# Nanobody design against a DUF3471 domain: the mutations, step by step

The binder covers a patch of β-strands that is largely nonpolar, with methionine, phenylalanine, alanine and proline side chains exposed. Basic and polar residues sit among them: an arginine and neighbouring histidines on the strands, and a lysine, a glycine and a glutamine in the loops at the edge. A good partner therefore needs greasy bulk in the middle and suitable polar or charged groups around it.

The target is a DUF3471 domain-containing protein from *Pontibacter aydingkolensis*; the sequence used may be one domain of it.

Target sequence: MRTNATQLARYAGEYQVAPKMSFIVKVNGSQLFVEAPGQDKFEVFPEAEDKLFVKVAPAQVTFEKDENGQIAKMNLHHGGRAMPAKKIN

The binder is a nanobody, numbered sequentially along the chain.

Starting binder sequence: QVQLVETGGGLVQPGGSLKLSCAASGSNVDDYIMGWYRQAPGKQRELVATMFGDLTLYSEDSVKGRFTISRDNAKNTVYLQMNSLKPEDTAVYYCNARDTPDPDLDYWGQGTQVTVSS

Computed backbone of the complex, before any changes:
Amino acid sequence: MRTNATQLARYAGEYQVAPKMSFIVKVNGSQLFVEAPGQDKFEVFPEAEDKLFVKVAPAQVTFEKDENGQIAKMNLHHGGRAMPAKKIN
Amino acid sequence: QVQLVETGGGLVQPGGSLKLSCAASGSNVDDYIMGWYRQAPGKQRELVATMFGDLTLYSEDSVKGRFTISRDNAKNTVYLQMNSLKPEDTAVYYCNARDTPDPDLDYWGQGTQVTVSS
Repeated sequence: MRTNATQLARYAGEYQVAPKMSFIVKVNGSQLFVEAPGQDKFEVFPEAEDKLFVKVAPAQVTFEKDENGQIAKMNLHHGGRAMPAKKIN
Repeated sequence: QVQLVETGGGLVQPGGSLKLSCAASGSNVDDYIMGWYRQAPGKQRELVATMFGDLTLYSEDSVKGRFTISRDNAKNTVYLQMNSLKPEDTAVYYCNARDTPDPDLDYWGQGTQVTVSS
């Protein structure tokens, strides 16, 4: 799987779980970070197209595209459950 | 649907500790974003901490390092461990369960009073 900085940049944005409860996805060079509100950020690493994993925990992040190919949604997978978050920026 | 009952509130001196419990029934707490809110007299209700499964999602800056949200799946119960309590922590504490497919749908407990006073 090959993912470059331009492809990672498409994931950047704010993904809202609930009012005032959002994940912020940021790109720093070839690294992608996910920040929970009021929490430490954690780095995610590509595993497949639109699928990334967290090395320090049993968690994965997937991204979904809309009909125009734009990233519209993120899912946090943890404990056999998925928590969807809609891209709002 | 889920029903939530908070317990563990009370009167405590500054610097003291309390552990709040939120017993859930009707649904598994791991299927919700579970959270603690508080409302001080004359203030709006504010978010204190949330978790999804065993993952802490949010802790308010003023309580970081002092309050810890956790849960016990076997008891279907969510906790708020409150340490180094201050008078400013005085409030009614509410448990909340927020649906993840529809996060505008949430459920509340009745609240438990925490009073921090000399």

Every structure and every binding result here comes from calculation, not from an experiment.

In the starting model, CDR2 covers most of the patch. Binder F52 lies against target R81, A82 and M83, L57 against F23 and M83, and Y58 against P37. In CDR1, D31 forms a salt bridge with target R81, and I33 meets M21 and M83. R98 and P103 of CDR3 rest on target A18. Each step below is compared with the template, the best design so far.

## Step 1: L55Y

L55 is in CDR2, where it makes only light contact with target L76 and H78. The mutation replaces a compact aliphatic side chain with a larger aromatic one carrying a hydroxyl. L55Y is a poorer predicted binder, and the template stays as it was. The model does not place the variant reliably, so the contacts cannot say why.

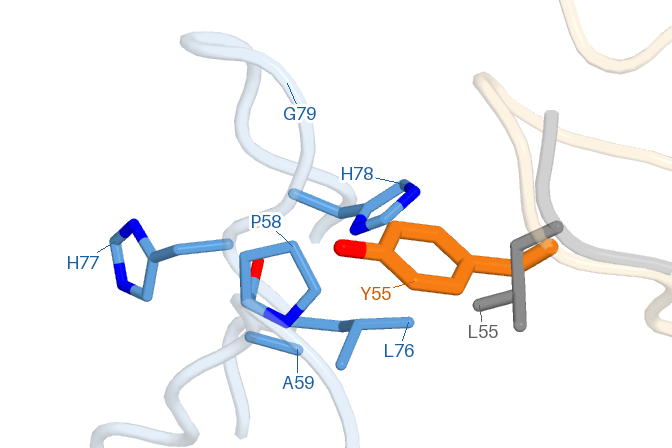
L55Y laid onto the earlier design's pose, with the old side chain gray, the new one orange and target residues P58, A59, L76, H77, H78 and G79 blue. Only one of the repeated predictions is pictured each time, with dashes for its possible hydrogen bonds; the discussion ignores those that don't recur across predictions.

## Step 2: Y58F

Y58, also in CDR2, rests on target P37. The mutation removes only the hydroxyl and keeps the ring. Predicted affinity is higher, and Y58F joins the template. F58 now reaches target M21, S22, F23, A36 and P37, while neighbouring S59 gains a backbone-to-backbone hydrogen bond with P37. A likely reason is that a ring without a polar group is better suited to this mostly nonpolar pocket.

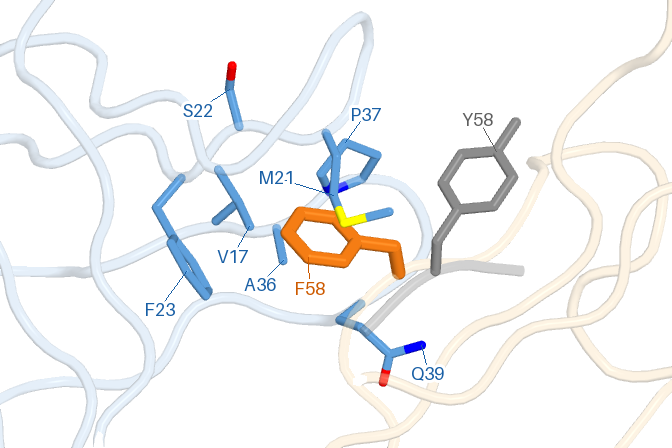
Y58F beside target residues V17, M21, S22, F23, A36, P37 and Q39.

## Step 3: T56A, L57I, R98Y and P103S

Two mutations fall in CDR2: T56 lightly touches target Q39, and L57 sits on M83. Two fall in CDR3: R98 covers target A18, and P103 lies against V17 and P84. The modelled interaction gets weaker, so the template is kept.

I57 and Y98 both touch more of the target than their predecessors, but S103 loses its contacts and the whole pose shifts. Serine's small polar side chain may be a poor substitute for proline there, though the four mutations cannot be separated.

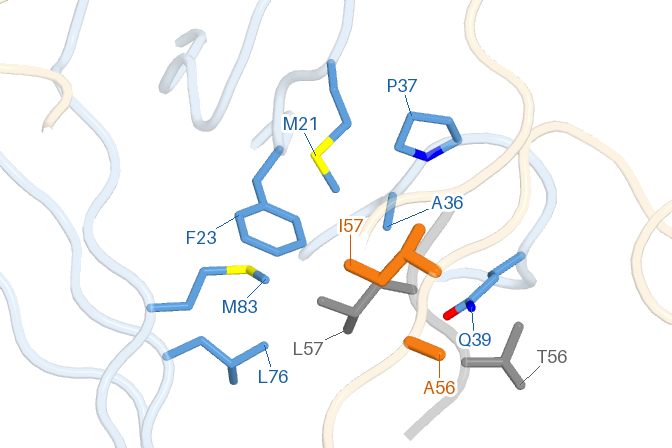
L57I and T56A with target residues M21, F23, A36, P37, Q39, L76 and M83.

## Step 4: D30S and F52Y

D30 in CDR1 lies close to target R81. F52 in CDR2 is more central, covering target H78, R81, A82 and M83. One mutation removes a negative charge; the other adds a hydroxyl to a buried ring. Predicted affinity falls sharply, and neither change is carried forward. The variant has no dependable modelled pose. Losing an acidic group beside a basic arginine is a plausible cost, but F52Y may share the blame.

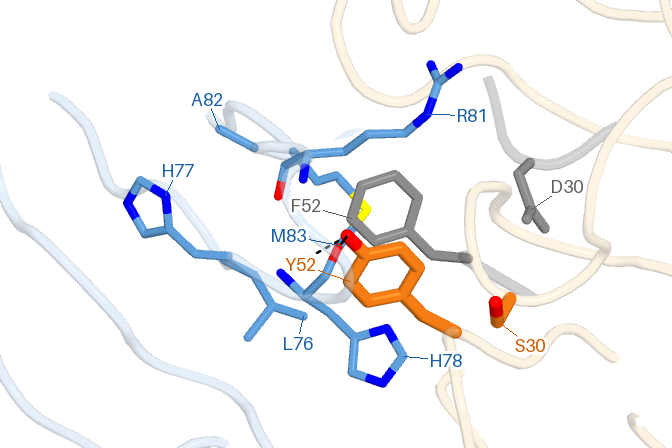
F52Y and D30S with target residues L76, H77, H78, R81, A82 and M83.

## Step 5: L57W and F58V

These CDR2 neighbours both face the nonpolar patch: L57 meets target M83, and F58 covers M21, S22, F23, A36 and P37. The pair moves bulk from one position to the other. Predicted affinity is essentially unchanged, and the template stays.

W57 spreads over target F23, A36, P37, Q39 and M83, whereas V58 keeps only slight contact with P37 and G38. Hydrogen bonds from D54 to target H78 and from S59 to P37 also disappear. The large indole probably makes up for what the smaller valine gives away.

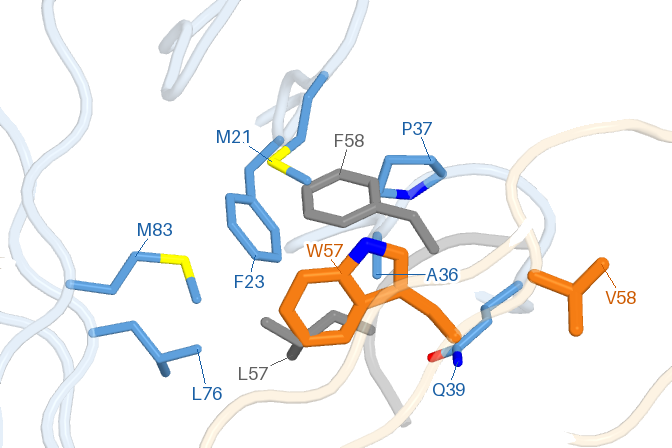
L57W and F58V with target residues M21, F23, A36, P37, Q39, L76 and M83.

## Step 6: S59N and R98Q

S59, at the end of CDR2, pairs backbone to backbone with target P37. R98 in CDR3 lies on target A18. Both replacements are polar and uncharged. The pair is a much poorer predicted binder, so the template is unchanged. With no reliable pose for the variant, the contacts do not explain the loss or show which mutation matters more.

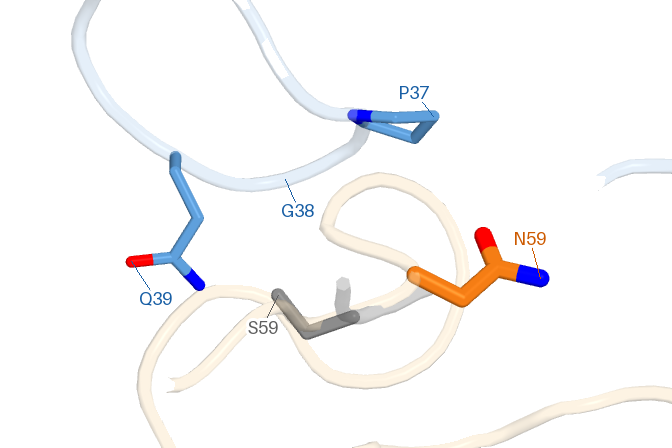
S59N laid onto the earlier design's pose, with target residues P37, G38 and Q39.

## Step 7: D30N, T50I, D54L and T100I

D30 (CDR1) sits near target R81, T50 (CDR2) near M21, and T100 (CDR3) near A82 and P84, all loosely. D54 (CDR2) hydrogen-bonds to target H78. Together the mutations remove two negative charges and add greasy bulk. The modelled interaction becomes far weaker, and the template stands. No trustworthy pose emerges. Loss of negative charge near basic R81 is a reasonable suspect, but nothing here isolates it.

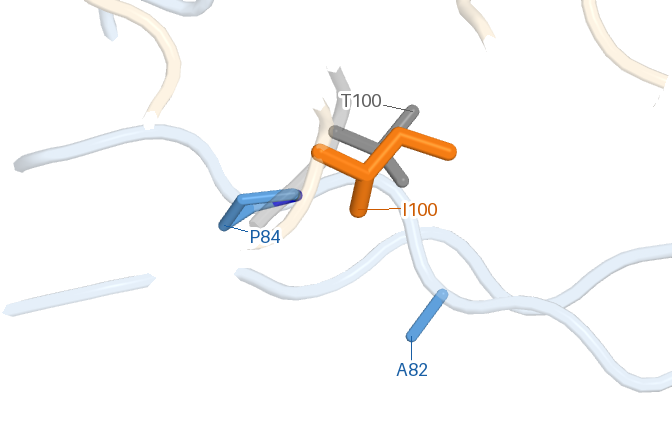
T100I with target residues A82 and P84.

## Step 8: G53V and T56P

Both positions are in CDR2 and make little contact: G53 grazes target H78, and T56 grazes Q39. Valine adds a side chain where there was none, and proline stiffens the backbone. The pair is a better predicted binder and becomes part of the template. V53 now lies against target H78 and R81, while P56 touches Q39 as lightly as threonine did. The added nonpolar surface of V53 probably helps; any contribution from P56 is not visible in the contacts.

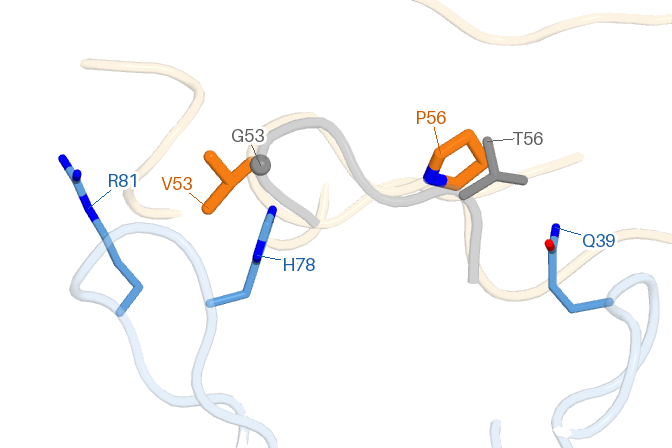
G53V and T56P with target residues Q39, H78 and R81.

## Step 9: P56I and S59V

P56 brushes target Q39, and S59 holds its backbone pairing with P37. Both mutations put a branched aliphatic residue at the edge of CDR2. Predicted affinity is lower, leaving the template in place. I56 gains a backbone hydrogen bond to target Q39, but V59 loses the one to P37 and only grazes G38. F58 also loses touch with M21 and S22. That lost pairing and packing may outweigh the new bond.

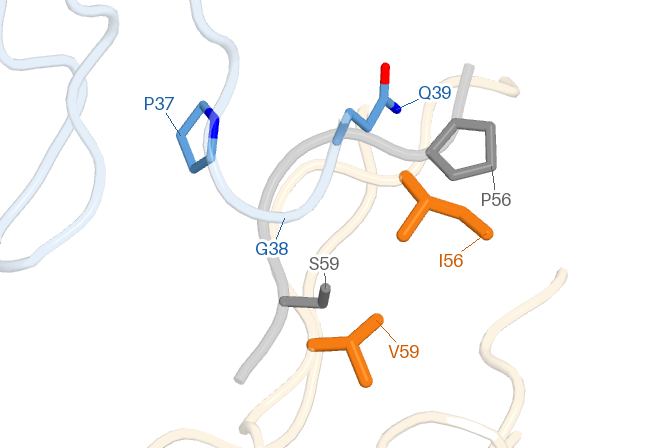
S59V and P56I with target residues P37, G38 and Q39.

## Step 10: T50R, L57I, F58Y and R98D

In CDR2, T50 rests on target M21, L57 covers L76 and M83 with a backbone hydrogen bond to Q39, and F58 fills the pocket from M21 to P37. In CDR3, R98 lies on target A18. The set is a far poorer predicted binder, and the template is retained. The model gives no settled pose. Placing a charged arginine beside nonpolar M21 is one likely problem among several possible ones.

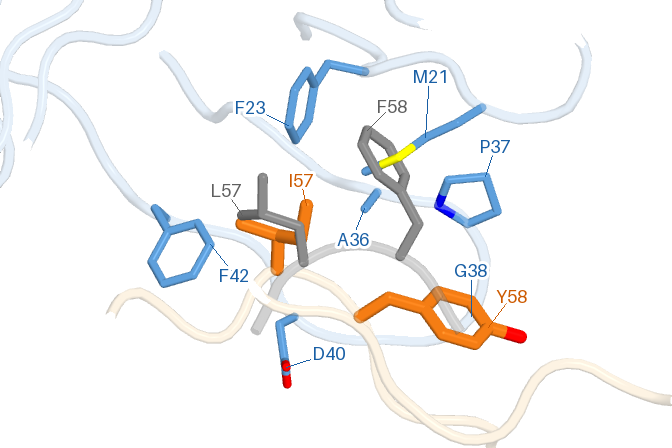
L57I and F58Y with target residues M21, F23, A36, P37, G38, D40 and F42.

## Step 11: T100A and P101L

These CDR3 neighbours sit at the margin: T100 lightly touches target A82 and P84, and P101 has no lasting contact. Predicted affinity holds level, so the template does not change. A100 adds a light touch to target M83, and L101 now lies on P84. The extra nonpolar contact seems too peripheral to matter much.

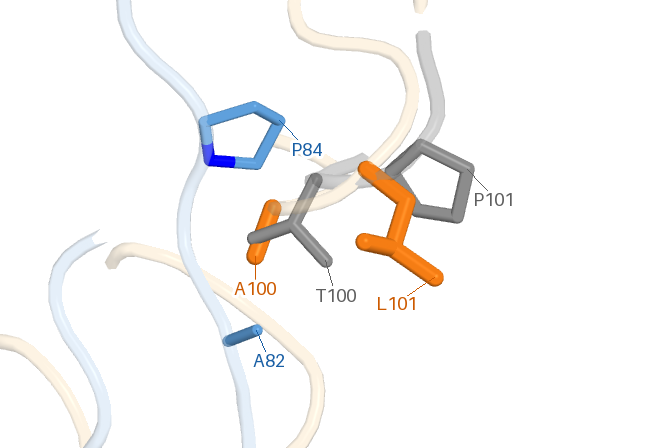
T100A and P101L with target residues A82 and P84.

## Step 12: V29I, F58Y, D99R and D106N

Only F58 touches the target steadily, through M21, S22, F23, A36 and P37. V29 in CDR1 and D99 and D106 in CDR3 do not. The modelled interaction is much weaker, and none of the four is kept. Y58 retains only target P37, and the S59 backbone bond to P37 is lost. Returning a hydroxyl to a nonpolar pocket fits this direction, but the contacts do not fully account for so large a drop.

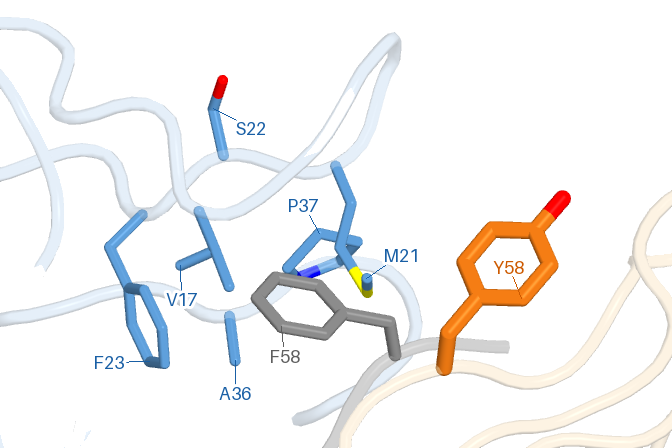
F58Y with target residues V17, M21, S22, F23, A36 and P37.

## Step 13: L55Y

The mutation from step 1 returns on a template that now carries F58, V53 and P56. L55 still only grazes target L76 and H78. Again, predicted affinity falls, and leucine stays in the template. Y55 makes slight contact with target F42 and H78, while L57 loses its hold on L76. The larger ring apparently finds no firm seat in this setting.

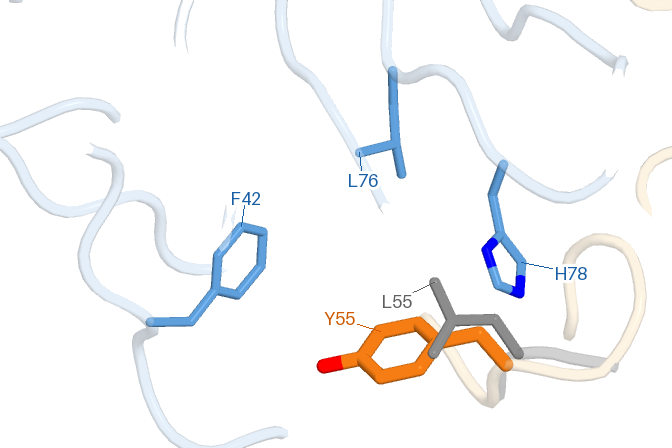
L55Y with target residues F42, L76 and H78.

## Step 14: T50V, P56S, F58L and T100V

T50 lies on target M21, P56 near Q39, F58 across the pocket, and T100 near A82 and P84. The combination is a far poorer predicted binder, and the template survives intact. V50 still meets target M21 and S56 gains a backbone hydrogen bond to Q39. L58, however, trades the pocket for backbone pairing with P37 and G38, and the pose shifts. Leucine probably fills the space less well than the flat phenylalanine ring.

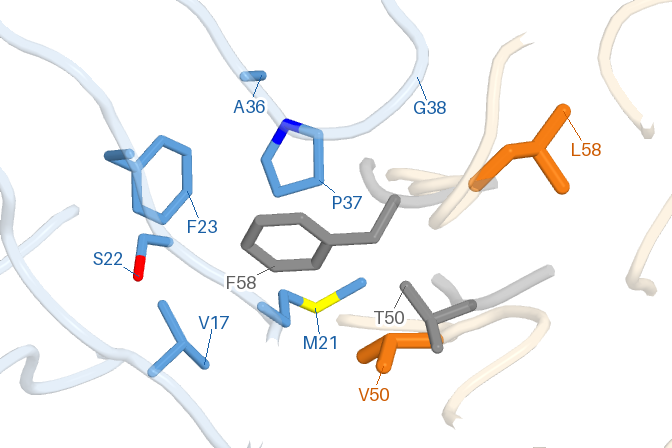
F58L and T50V with target residues V17, M21, S22, F23, A36, P37 and G38.

## Step 15: L57Y and S59G

L57 covers target L76 and M83 and has a backbone hydrogen bond to Q39; S59 pairs with P37. The double mutant is a poorer predicted binder, so the template remains. Y57 spreads over target M21, F23, A36, P37, Q39 and M83, and framework K64 gains a hydrogen bond to the backbone of G38. Yet G59 has no steady contact, and F58 is displaced from M21, S22 and F23. Y57 may simply compete with F58 for the same nonpolar surface.

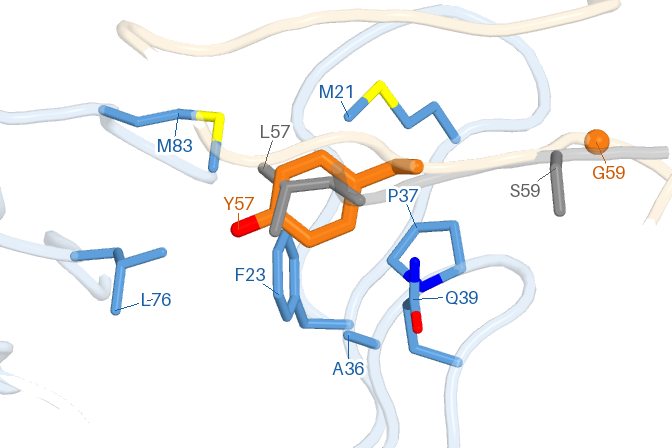
L57Y and S59G with target residues M21, F23, A36, P37, Q39, L76 and M83.

## Step 16: F52W, L55Y, T100A and D106Q

F52 covers target H78, R81, A82 and M83; L55 grazes L76 and H78; T100 grazes A82 and P84; D106 touches nothing steadily. Predicted affinity rises, and all four mutations enter the template.

W52 keeps its old contacts and adds target L76. Y55 now lies firmly against L76 and H78, with a hydrogen bond to H78. D54 loses its own bond to H78. The larger aromatic surface beside Y55 is a likely source of the gain, though F52W was never tried alone.

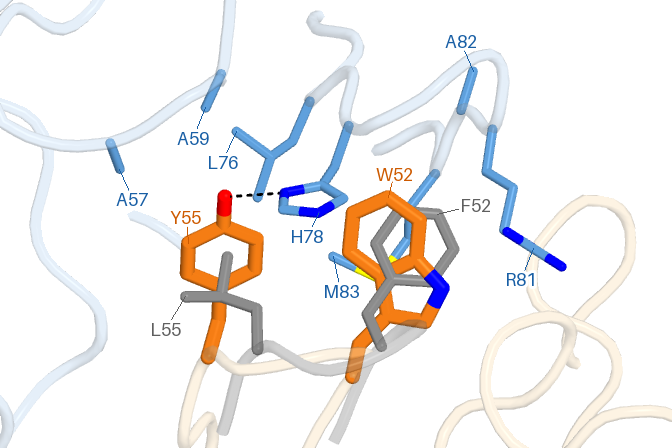
F52W and L55Y with target residues A57, A59, L76, H78, R81, A82 and M83.

## The final design

The step 16 design is the best of the series, and its predicted affinity is far higher than that of the start. It carries F52W, G53V, L55Y, T56P, Y58F, T100A and D106Q.

Final binder sequence: QVQLVETGGGLVQPGGSLKLSCAASGSNVDDYIMGWYRQAPGKQRELVATMWVDYPLFSEDSVKGRFTISRDNAKNTVYLQMNSLKPEDTAVYYCNARDAPDPDLQYWGQGTQVTVSS

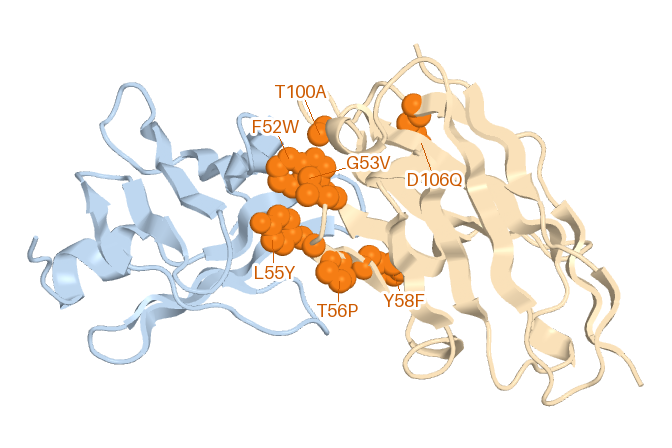
The whole final complex, with the target pale blue, the binder pale orange and the side chains that differ from the start as orange spheres.

## What this target wants from a binder

The predictions favor a CDR2 rich in nonpolar and aromatic side chains. Position 52 suits a large aromatic: tryptophan is in the final design, while tyrosine appeared only in a losing pair. Position 58 favors phenylalanine, the clearest lesson because Y58F was tested alone; tyrosine and leucine later featured in much weaker combinations. Its exact partners are less certain, since the final model sets F58 against target K20. Leucine at 57 is the safe choice, with tryptophan tolerated alongside F58V.

Position 55 depends on context. Tyrosine lost twice alone but belonged to a winning set with W52. Valine at 53 and proline at 56 arrived together, so their shares are unknown.

Around this core, keep acidic residues facing target R81. D31 forms the salt bridge and was never varied; D30 was replaced only in sets that did much worse. Threonine at 50, serine at 59 and arginine at 98 are also best left alone, because every set that changed them failed to improve, though none was tested singly. Positions 100 and 101 look forgiving.

The main things to avoid are a hydroxyl at 58, charge beside target M21, and loss of the acidic groups near R81; the last two rest on combined mutations.